The starting design was a 119-residue nanobody (VHH) against prefoldin subunit beta from Candidatus Marsarchaeota group 2.

Target sequence: MNNDEHVKKRLEDLRAELKQVGSEITKLRREQRECKRNLDVVVSSAYCPVCLQPLSLEYKYEYSDKMAAIFRGIEKRIALAVEKQASLEQEIRNLEEALGGVGGG

Starting design: EVQLVESGGGLVQPGRSLTLSCAASGFTVSDNSMGWYRQAPGKQRELVAAIRGGRTSYADSVKGRFTISRDNAKNSIYLQMNSLRPEDTALYYCARIELNPDPAIYFYWGQGTQVTVSS

Folding the sequences together gives this model.
Amino acid sequence: MNNDEHVKKRLEDLRAELKQVGSEITKLRREQRECKRNLDVVVSSAYCPVCLQPLSLEYKYEYSDKMAAIFRGIEKRIALAVEKQASLEQEIRNLEEALGGVGGG
Amino acid sequence: EVQLVESGGGLVQPGRSLTLSCAASGFTVSDNSMGWYRQAPGKQRELVAAIRGGRTSYADSVKGRFTISRDNAKNSIYLQMNSLRPEDTALYYCARIELNPDPAIYFYWGQGTQVTVSS
């Protein structure tokens, strides 16, 4: 197997990894939207949906703090995945150039 | 991976009945709190009915007209809606309601099924 074949194999692996990272970003953005929706539903509710006890202002404040922490945690995971995506895209571009490939960038 | 798939929505005349179904996968319905929520255009998503173990609860606006039930063998919940009114028009969502850790409330939502009540 010559150097071009090793580079082509590496490219295939990197492209597969890039697809996985893209899918993870999509999933994380969906989870973040659901986190926001869940917060909105609870904050706008007068009662717990299961036990029907009133939801106090104190409870909603604590709930909002917990959901904000979860939201920020998802934001950090998205930021790391976006950085990984950018790194993979650059490595792919470098290897494409090594094969006499796509200019420009 | 939690999935909830609603079905049974449609266009009906006032006073008629519909049954909504929600098939669950990725968890066991009988081990969880489950519910139906609805959202009319421009409004917040609101509770319709909930079931946990042998206990049920209902929004005041639907008591006596709607019944939530569970079929453990089919891993599904249902909403029987009788005496439908135009104000019941909404997108109806099945939800898994997570109360752990207490007092945290977290929802896993389905995609919704549309119910339109119009003469």
């Amino acid at each position: 197997m010559n150097n071009d074949e090793h580079v082509k194999k590496r490219l295939e692996d990197l492209r597969a990894e890039l697809k996985q990272v893209g899918s993870e970003i999509t999933k994380l953005r969906r989870e973040q939207r659901e986190c926001k929706r869940n917060l909105d539903v609870v904050v706008s509710s007068a009662y717990c949906p299961v036990c029907l006890q009133p939801l106090s202002l104190e409870y909603k404040y604590e709930y909002s703090d917990k959901m904000a922490a979860i939201f920020r945690g998802i934001e950090k995971r998205i930021a790391l995945a976006v950085e990984k995506q950018a790194s993979l895209e650059q490595e792919i571009r470098n290897l494409e150039e090594a094969l006499g490939g796509v200019g420009g960038g | 991976e939690v999935q909830l798939v609603e079905s049974g929505g449609g266009l009906v005349q006032p006073g008629r009945s519909l049954t909504l179904s929600c098939a669950a996968s990725g968890f066991t319905v009988s081990d969880n709190s489950m519910g139906w929520y609805r959202q009319a255009p421009g409004k917040q998503r609101e509770l319709v009915a909930a079931i946990r173990g042998g206990r049920t609860s209902y929004a005041d606006s639907v008591k006596g007209r709607f019944t939530i039930s569970r079929d453990n063998a089919k891993n599904s919940i249902y909403l029987q809606m009788n005496s439908l009114r135009p104000e019941d028009t909404a997108l109806y969502y099945c939800a898994r309601i997570e109360l752990n850790p207490d007092p945290a409330i977290y929802f896993y939502w389905g995609q919704g099924t549309q119910v339109t009540v119009s003469s």

All structures and outcomes here were computed, not measured. Numbering is sequential along each chain rather than by an antibody scheme, and residues are the binder's unless marked as the target's.

The nanobody sat across the target's helices and an adjoining loop. In CDR3, I97 and L99 lay against the loop at target V50, while I105, Y106 and F107 covered a patch including target N38, V42 and Y59. CDR2 reached target P49, V50 and L52. The framework met target R37, N38 and V41, bringing R45 near the like charge of target R37. This was the first reference, the best design so far, on which replacements were made and judged.

## Design 1: T56V, I105Y

T56 in CDR2 had no lasting contact, while I105 touched target V42 and Y59 and made a backbone hydrogen bond to target Y63. When T56V and I105Y were introduced, predicted binding declined sharply. The binder could not be placed reliably, so contacts do not explain the loss.

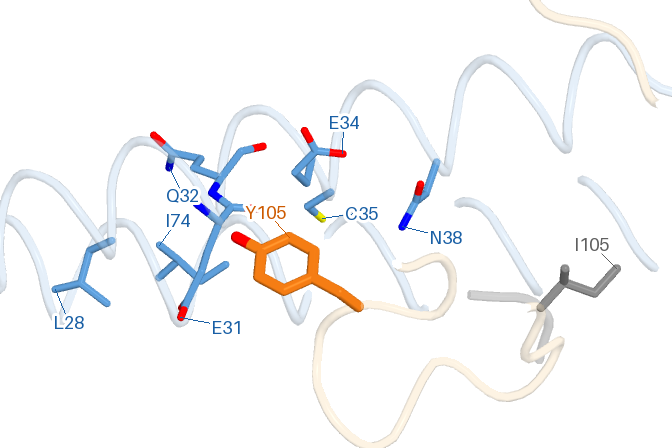
I105Y laid onto the earlier pose near target E31, C35 and N38, with the old side chain gray, the new one orange and target residues blue. These views use one predicted model apiece and draw its polar contacts as dashes; the text goes by what most predictions agree on, which may be fewer bonds.

## Design 2: L99V, A104Y

In CDR3, L99 rested on target V50, and A104 grazed target Y59 and Y63. L99V with A104Y left the binder about as potent as the reference in the prediction. V99 kept its contact and Y104 reached target M67, but Y106 left target N38, perhaps cancelling any gain. Neither replacement was kept.

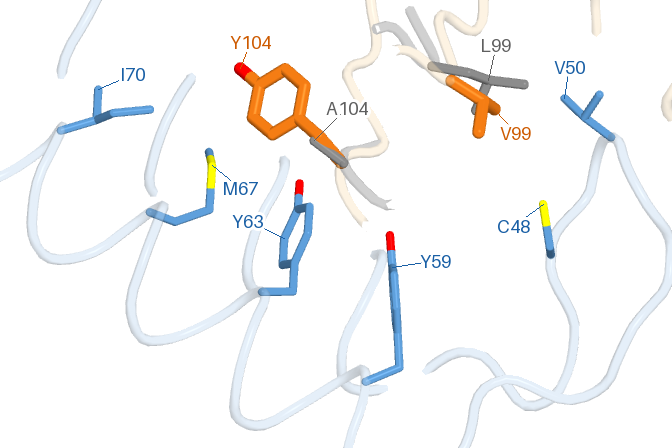
A104Y and L99V with target V50, Y59, Y63 and M67.

## Design 3: P101S, A104L, Y106I

Within CDR3, P101 had no regular partner, A104 grazed target Y59 and Y63, and Y106 lay on target N38 and M67. Once P101S, A104L and Y106I were in the sequence, predicted affinity was higher, and this became the reference. Of the new residues, only L104 held contacts, with target Y63 and K66. Leucine may bury surface that alanine could not reach, though no replacement was isolated and neighbouring contacts also shifted.

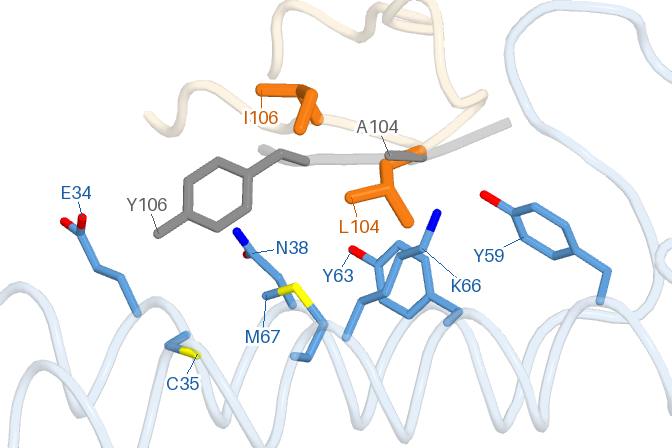
A104L and Y106I with target N38, Y63, K66 and M67.

## Design 4: S57L, E98V, I105W

S57 in CDR2 skimmed target L52, E98 in CDR3 skimmed target V50, and I105 sat among target V42, C48, P49, L55 and Y59. With S57L, E98V and I105W introduced, modelled binding was greatly weakened. No dependable pose emerged. Tryptophan may have crowded the pocket, but the other replacements could share the blame.

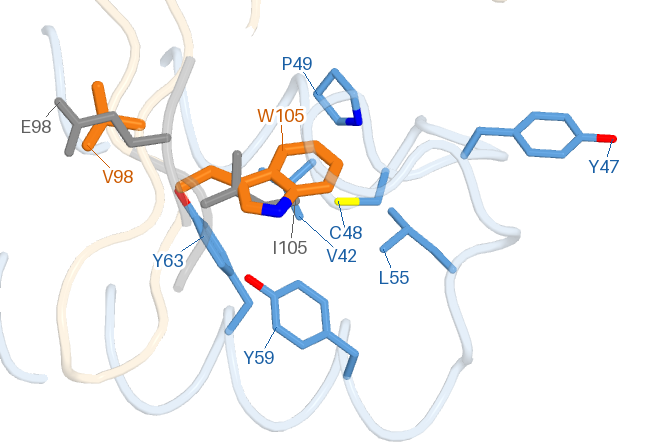
I105W and E98V with target V42, P49, L55 and Y59.

## Design 5: F107Q

F107 covered target N38, V41 and V42. After F107Q, the modelled interface was plausibly far less stable, and the binder found no convincing position. Polar glutamine probably could not replace a phenyl ring against the two valines.

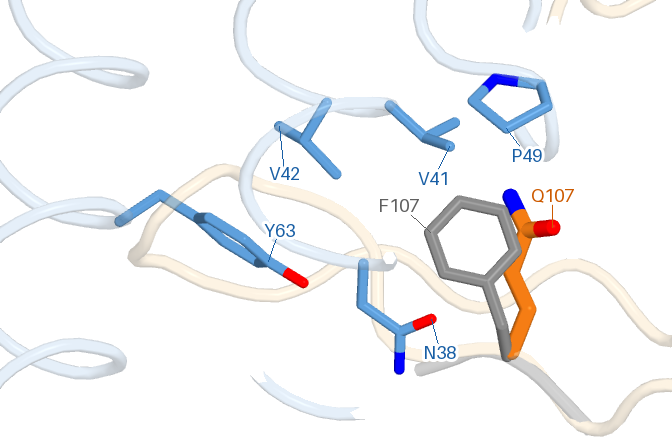
F107Q laid onto the earlier pose, with target N38, V41 and V42.

## Design 6: I97V

I97, at the base of CDR3, touched target P49 and V50. The I97V replacement increased predicted affinity and was carried forward. Valine kept both contacts, S33 in CDR1 gained a hydrogen bond to the backbone of target V50, and F107 regained target P49. Removing one carbon may have let the target loop settle closer.

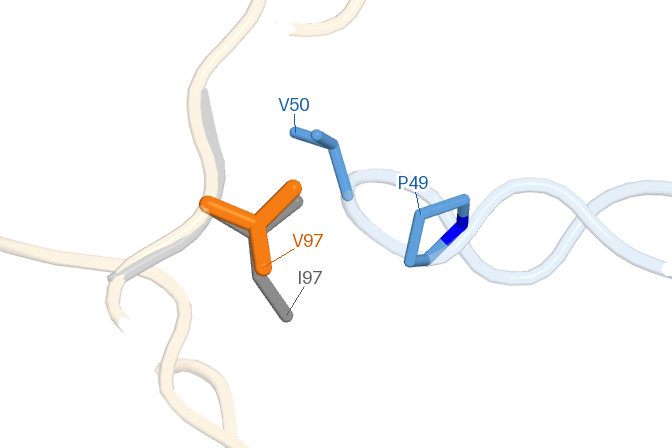
I97V with target P49 and V50.

## Design 7: I105Y

I105 now touched target V42, P49 and Y59, its backbone bonding to target Y59 and Y63. When I105Y alone entered the reference, predicted binding held steady, and it was not kept. Tyrosine added packing against target C48, V50 and Y63, but P103 lost its backbone bond to target Y59 and F107 left target P49, suggesting an even trade. Design 1's loss thus probably involved T56V or the earlier sequence context.

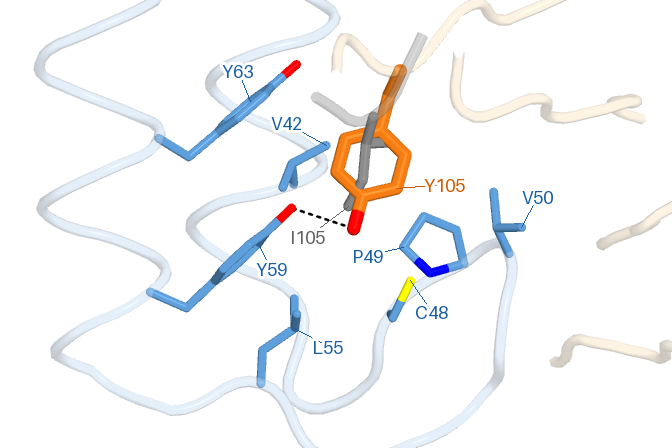
I105Y with target V42, C48, P49, V50, Y59 and Y63.

## Design 8: S57Y, L104V, I105W

S57 touched target L52, L104 lay along target Y63, K66 and M67, and I105 occupied its pocket. Together, S57Y, L104V and I105W were predicted to render the binder far less potent. Y57 moved to target Y47, V104 lost target K66, and W105 entered the pocket while P103 and F107 each lost a contact. The bulky indole may have displaced its neighbours, though its effect was not separated here.

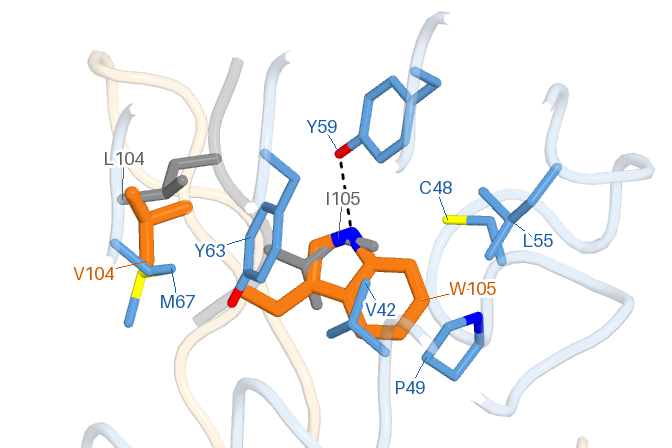
I105W and L104V with target V42, P49, Y59, Y63 and M67.

## Design 9: P103S, F107I

The backbone of P103 in CDR3 bonded to target Y59, and F107 covered target N38, V41, V42 and P49. With P103S and F107I in place, expected affinity was about unchanged, and the reference stood. S103 preserved the bond, while I107 held target V41 and added a backbone bond to target N38. A nonaromatic hydrophobic residue apparently could serve at 107, at least in this pairing.

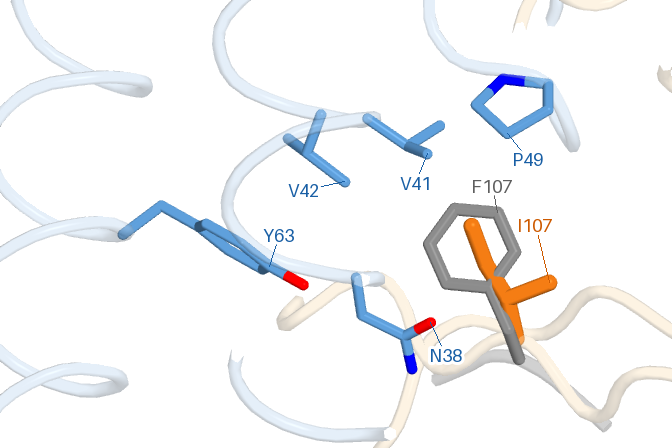
F107I with target N38, V41, V42 and P49.

## Design 10: I105W

I105 lay between target V42, P49 and Y59. When I105W was introduced by itself, computed binding was severely weakened, with no reliable pose. Tryptophan was probably too large for this site, which could also account for designs 4 and 8.

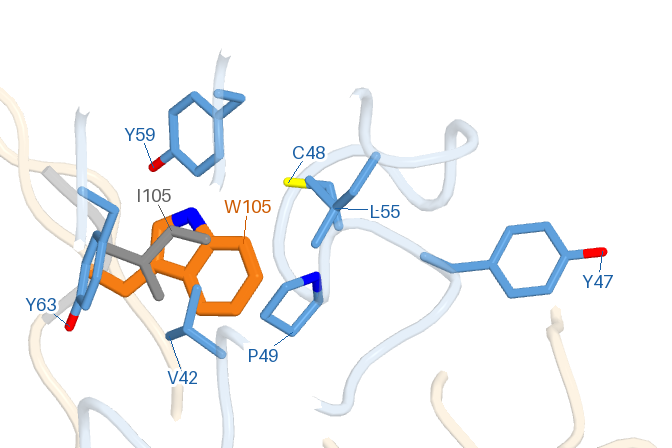
I105W with target V42, P49, L55, Y59 and Y63.

## Design 11: S57V, I105Y

S57 rested on target L52, and I105 on target V42, P49 and Y59. After S57V and I105Y, the modelled interface was plausibly more stable, and both entered the reference. V57 spanned target Y47 and L52, with A50, R52 and R55 also gathering around that leucine. Y105 filled its pocket and made backbone bonds to target N38 and Y63. Since I105Y alone was neutral, S57V made the difference in this context, probably by offering the loop a small nonpolar surface.

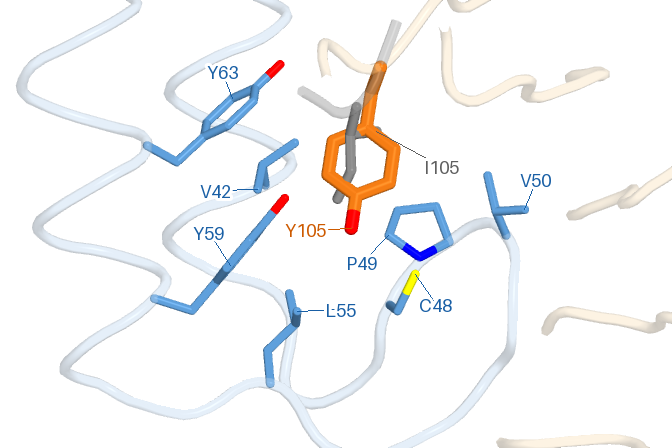
I105Y with target V42, P49, V50, Y59 and Y63.

## Design 12: L104F, F107E

L104 touched target Y63, K66 and I70, and F107 covered the patch around target V41 and V42. L104F with F107E greatly decreased predicted affinity, leaving no trustworthy pose. Burying a charge against valines is a likely cause, consistent with F107Q, although L104F was never tested alone.

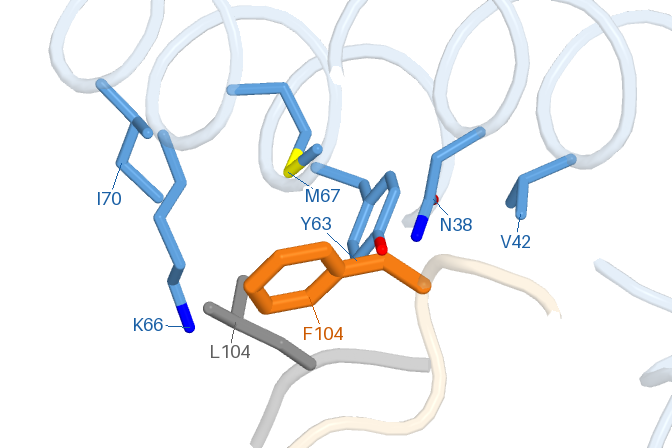
L104F laid onto the earlier pose, with target Y63, K66, M67 and I70.

## Design 13: V97M, Y105V

V97 touched target P49 and V50, while Y105 reached target V42, C48, P49, V50, Y59 and Y63. When V97M and Y105V were introduced, predicted binding declined. M97 lost target V50, and V105 no longer packed against target C48 or either tyrosine. An underfilled pocket, excess length at 97 or both could be responsible.

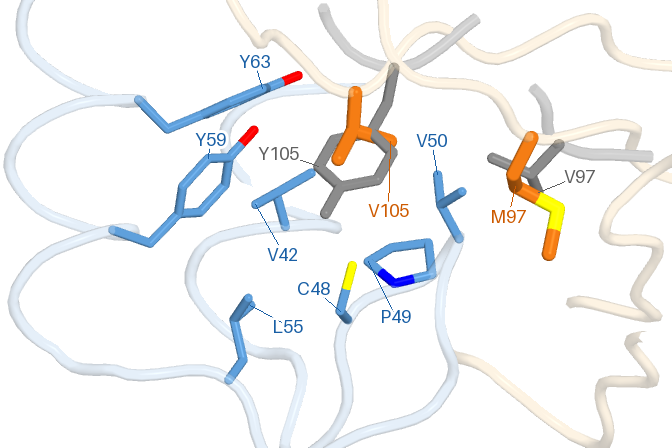
Y105V and V97M with target P49, V50, Y59 and Y63.

## Design 14: A50S, P103G, F107N

A50 in CDR2 touched target L52, the P103 backbone bonded to target K66, and F107 covered target V41 and V42. A50S, P103G and F107N rendered the binder far less potent in the prediction. N107 hydrogen-bonded to target N38 but abandoned the valines, S50 left target L52, and G103 bonded to target Y59. Polar bonds seemingly did not repay the lost packing, and glycine may also have loosened CDR3.

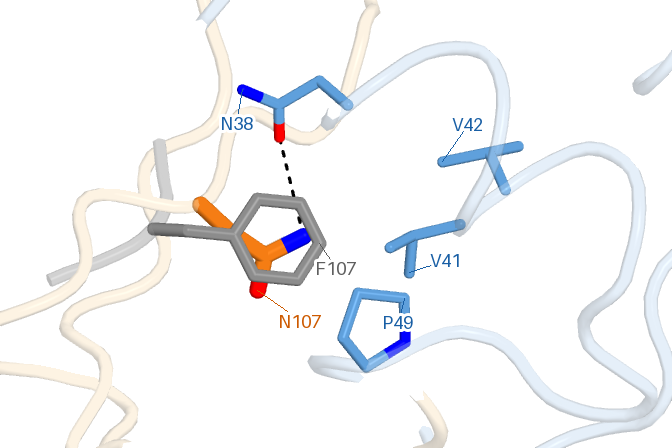
F107N with target N38, V41, V42 and P49.

## Design 15: I51V, Y105R

I51 in CDR2 only brushed target L52, whereas Y105 filled the pocket beside target Y59 and Y63. Once I51V and Y105R were in the sequence, computed affinity was much lower. V51 remained peripheral, and R105 held no consistent contact. The largely nonpolar pocket probably disfavored a charge.

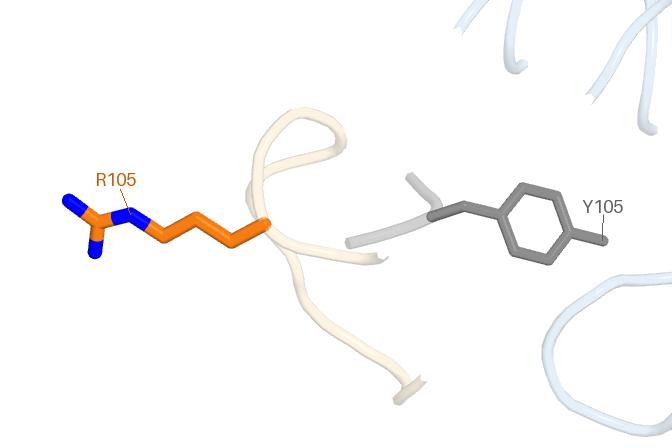
Y105R with the old binder laid onto the new pose and no target residue close enough to draw.

## Design 16: Y105P

Besides filling the pocket, Y105 made backbone bonds to target N38 and Y63. With Y105P introduced, predicted binding was greatly weakened. Proline touched only target P49 and Y63 and made neither bond. Its small ring, constrained backbone and missing amide hydrogen could all contribute.

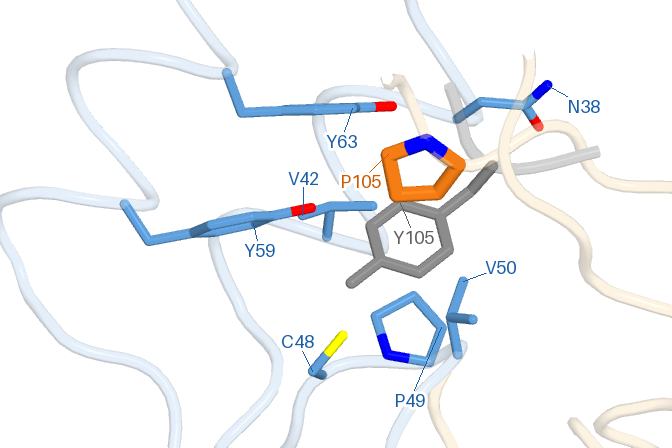
Y105P with target N38, P49, Y59 and Y63.

## Design 17: R52N

R52 in CDR2 lay on target V50 and L52, hydrogen-bonding to the former's backbone. After R52N, the modelled interface was plausibly as stable as before, and the reference was retained. Asparagine kept the bond and the leucine contact, suggesting that arginine's length and charge were dispensable.

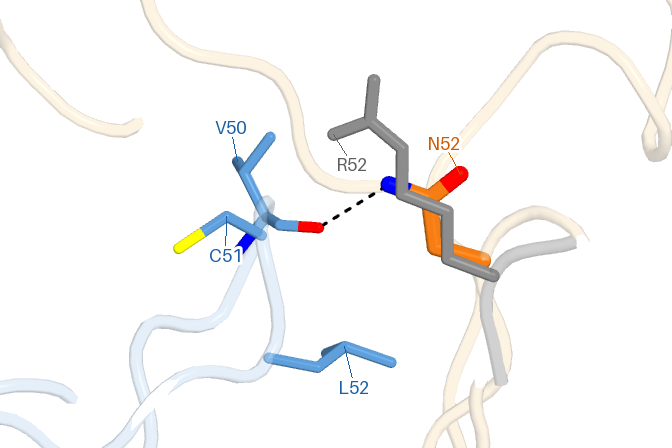
R52N with target V50, C51 and L52.

## Design 18: Y105F

The pocket contacts of Y105 included target Y59 and Y63. Y105F, which removes only the hydroxyl, decreased predicted affinity. F105 lost target Y59 and the backbone bond to target Y63, while L104 came away from target Y63 and K66. The hydroxyl may help seat this stretch of CDR3, although it had no hydrogen bond of its own to the target in the reference.

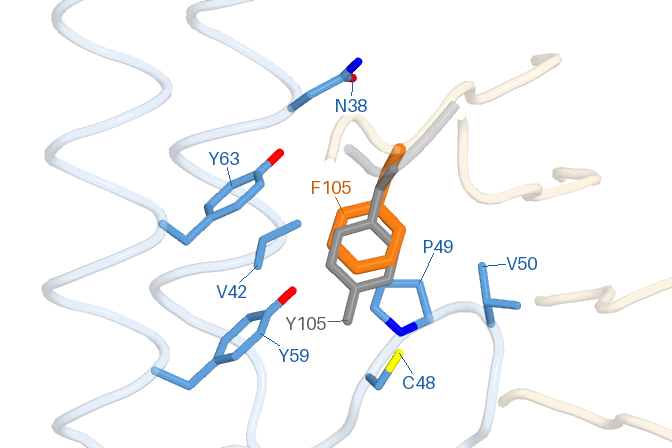
Y105F with target N38, V42, Y59 and Y63.

## Design 19: A50Y, R52F

A50 and R52 both touched target L52, and R52 bonded to the backbone of target V50. When A50Y and R52F were introduced, predicted binding fell steeply, and no credible pose remained. Two aromatic rings may have crowded the target loop, and phenylalanine cannot supply that side-chain hydrogen bond.

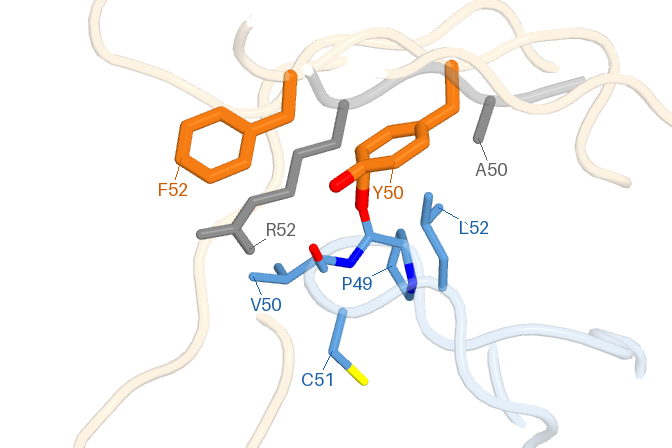
A50Y and R52F with target P49, V50, C51 and L52.

## What the predictions favor

Design 11 was the best overall, carrying S57V, I97V, P101S, A104L, I105Y and Y106I. It was predicted to bind far better than the start, with moderate confidence in its interface.

Final design: EVQLVESGGGLVQPGRSLTLSCAASGFTVSDNSMGWYRQAPGKQRELVAAIRGGRTVYADSVKGRFTISRDNAKNSIYLQMNSLRPEDTALYYCARVELNSDPLYIFYWGQGTQVTVSS

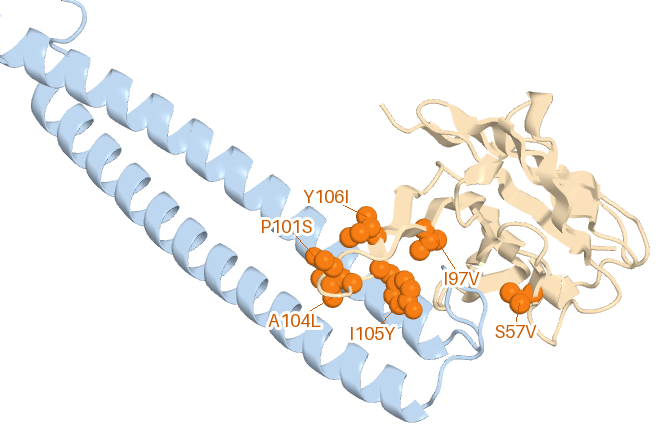
The final complex, with the target pale blue, the binder pale orange and side chains that differ from the start as orange spheres.

The predictions favor closely sized, mostly nonpolar side chains, with CDR3 carrying the interface. Position 105 prefers tyrosine between the target's loop and helices, with isoleucine also workable. Position 107 needs a hydrophobic residue over target V41, either phenylalanine or possibly isoleucine. Valine suits 97 against target P49 and V50, and leucine appears to suit 104 along target Y63 and K66. Around target L52, the favored CDR2 has valine at 57, alanine at 50, and arginine or asparagine at 52 to bond with the loop backbone.

The predictions argue against tryptophan or proline at 105, removing the tyrosine's hydroxyl, and glutamine at 107. Less directly, combined replacements warn against charge at either position, asparagine at 107, and bulky rings at 50, 52 or 57.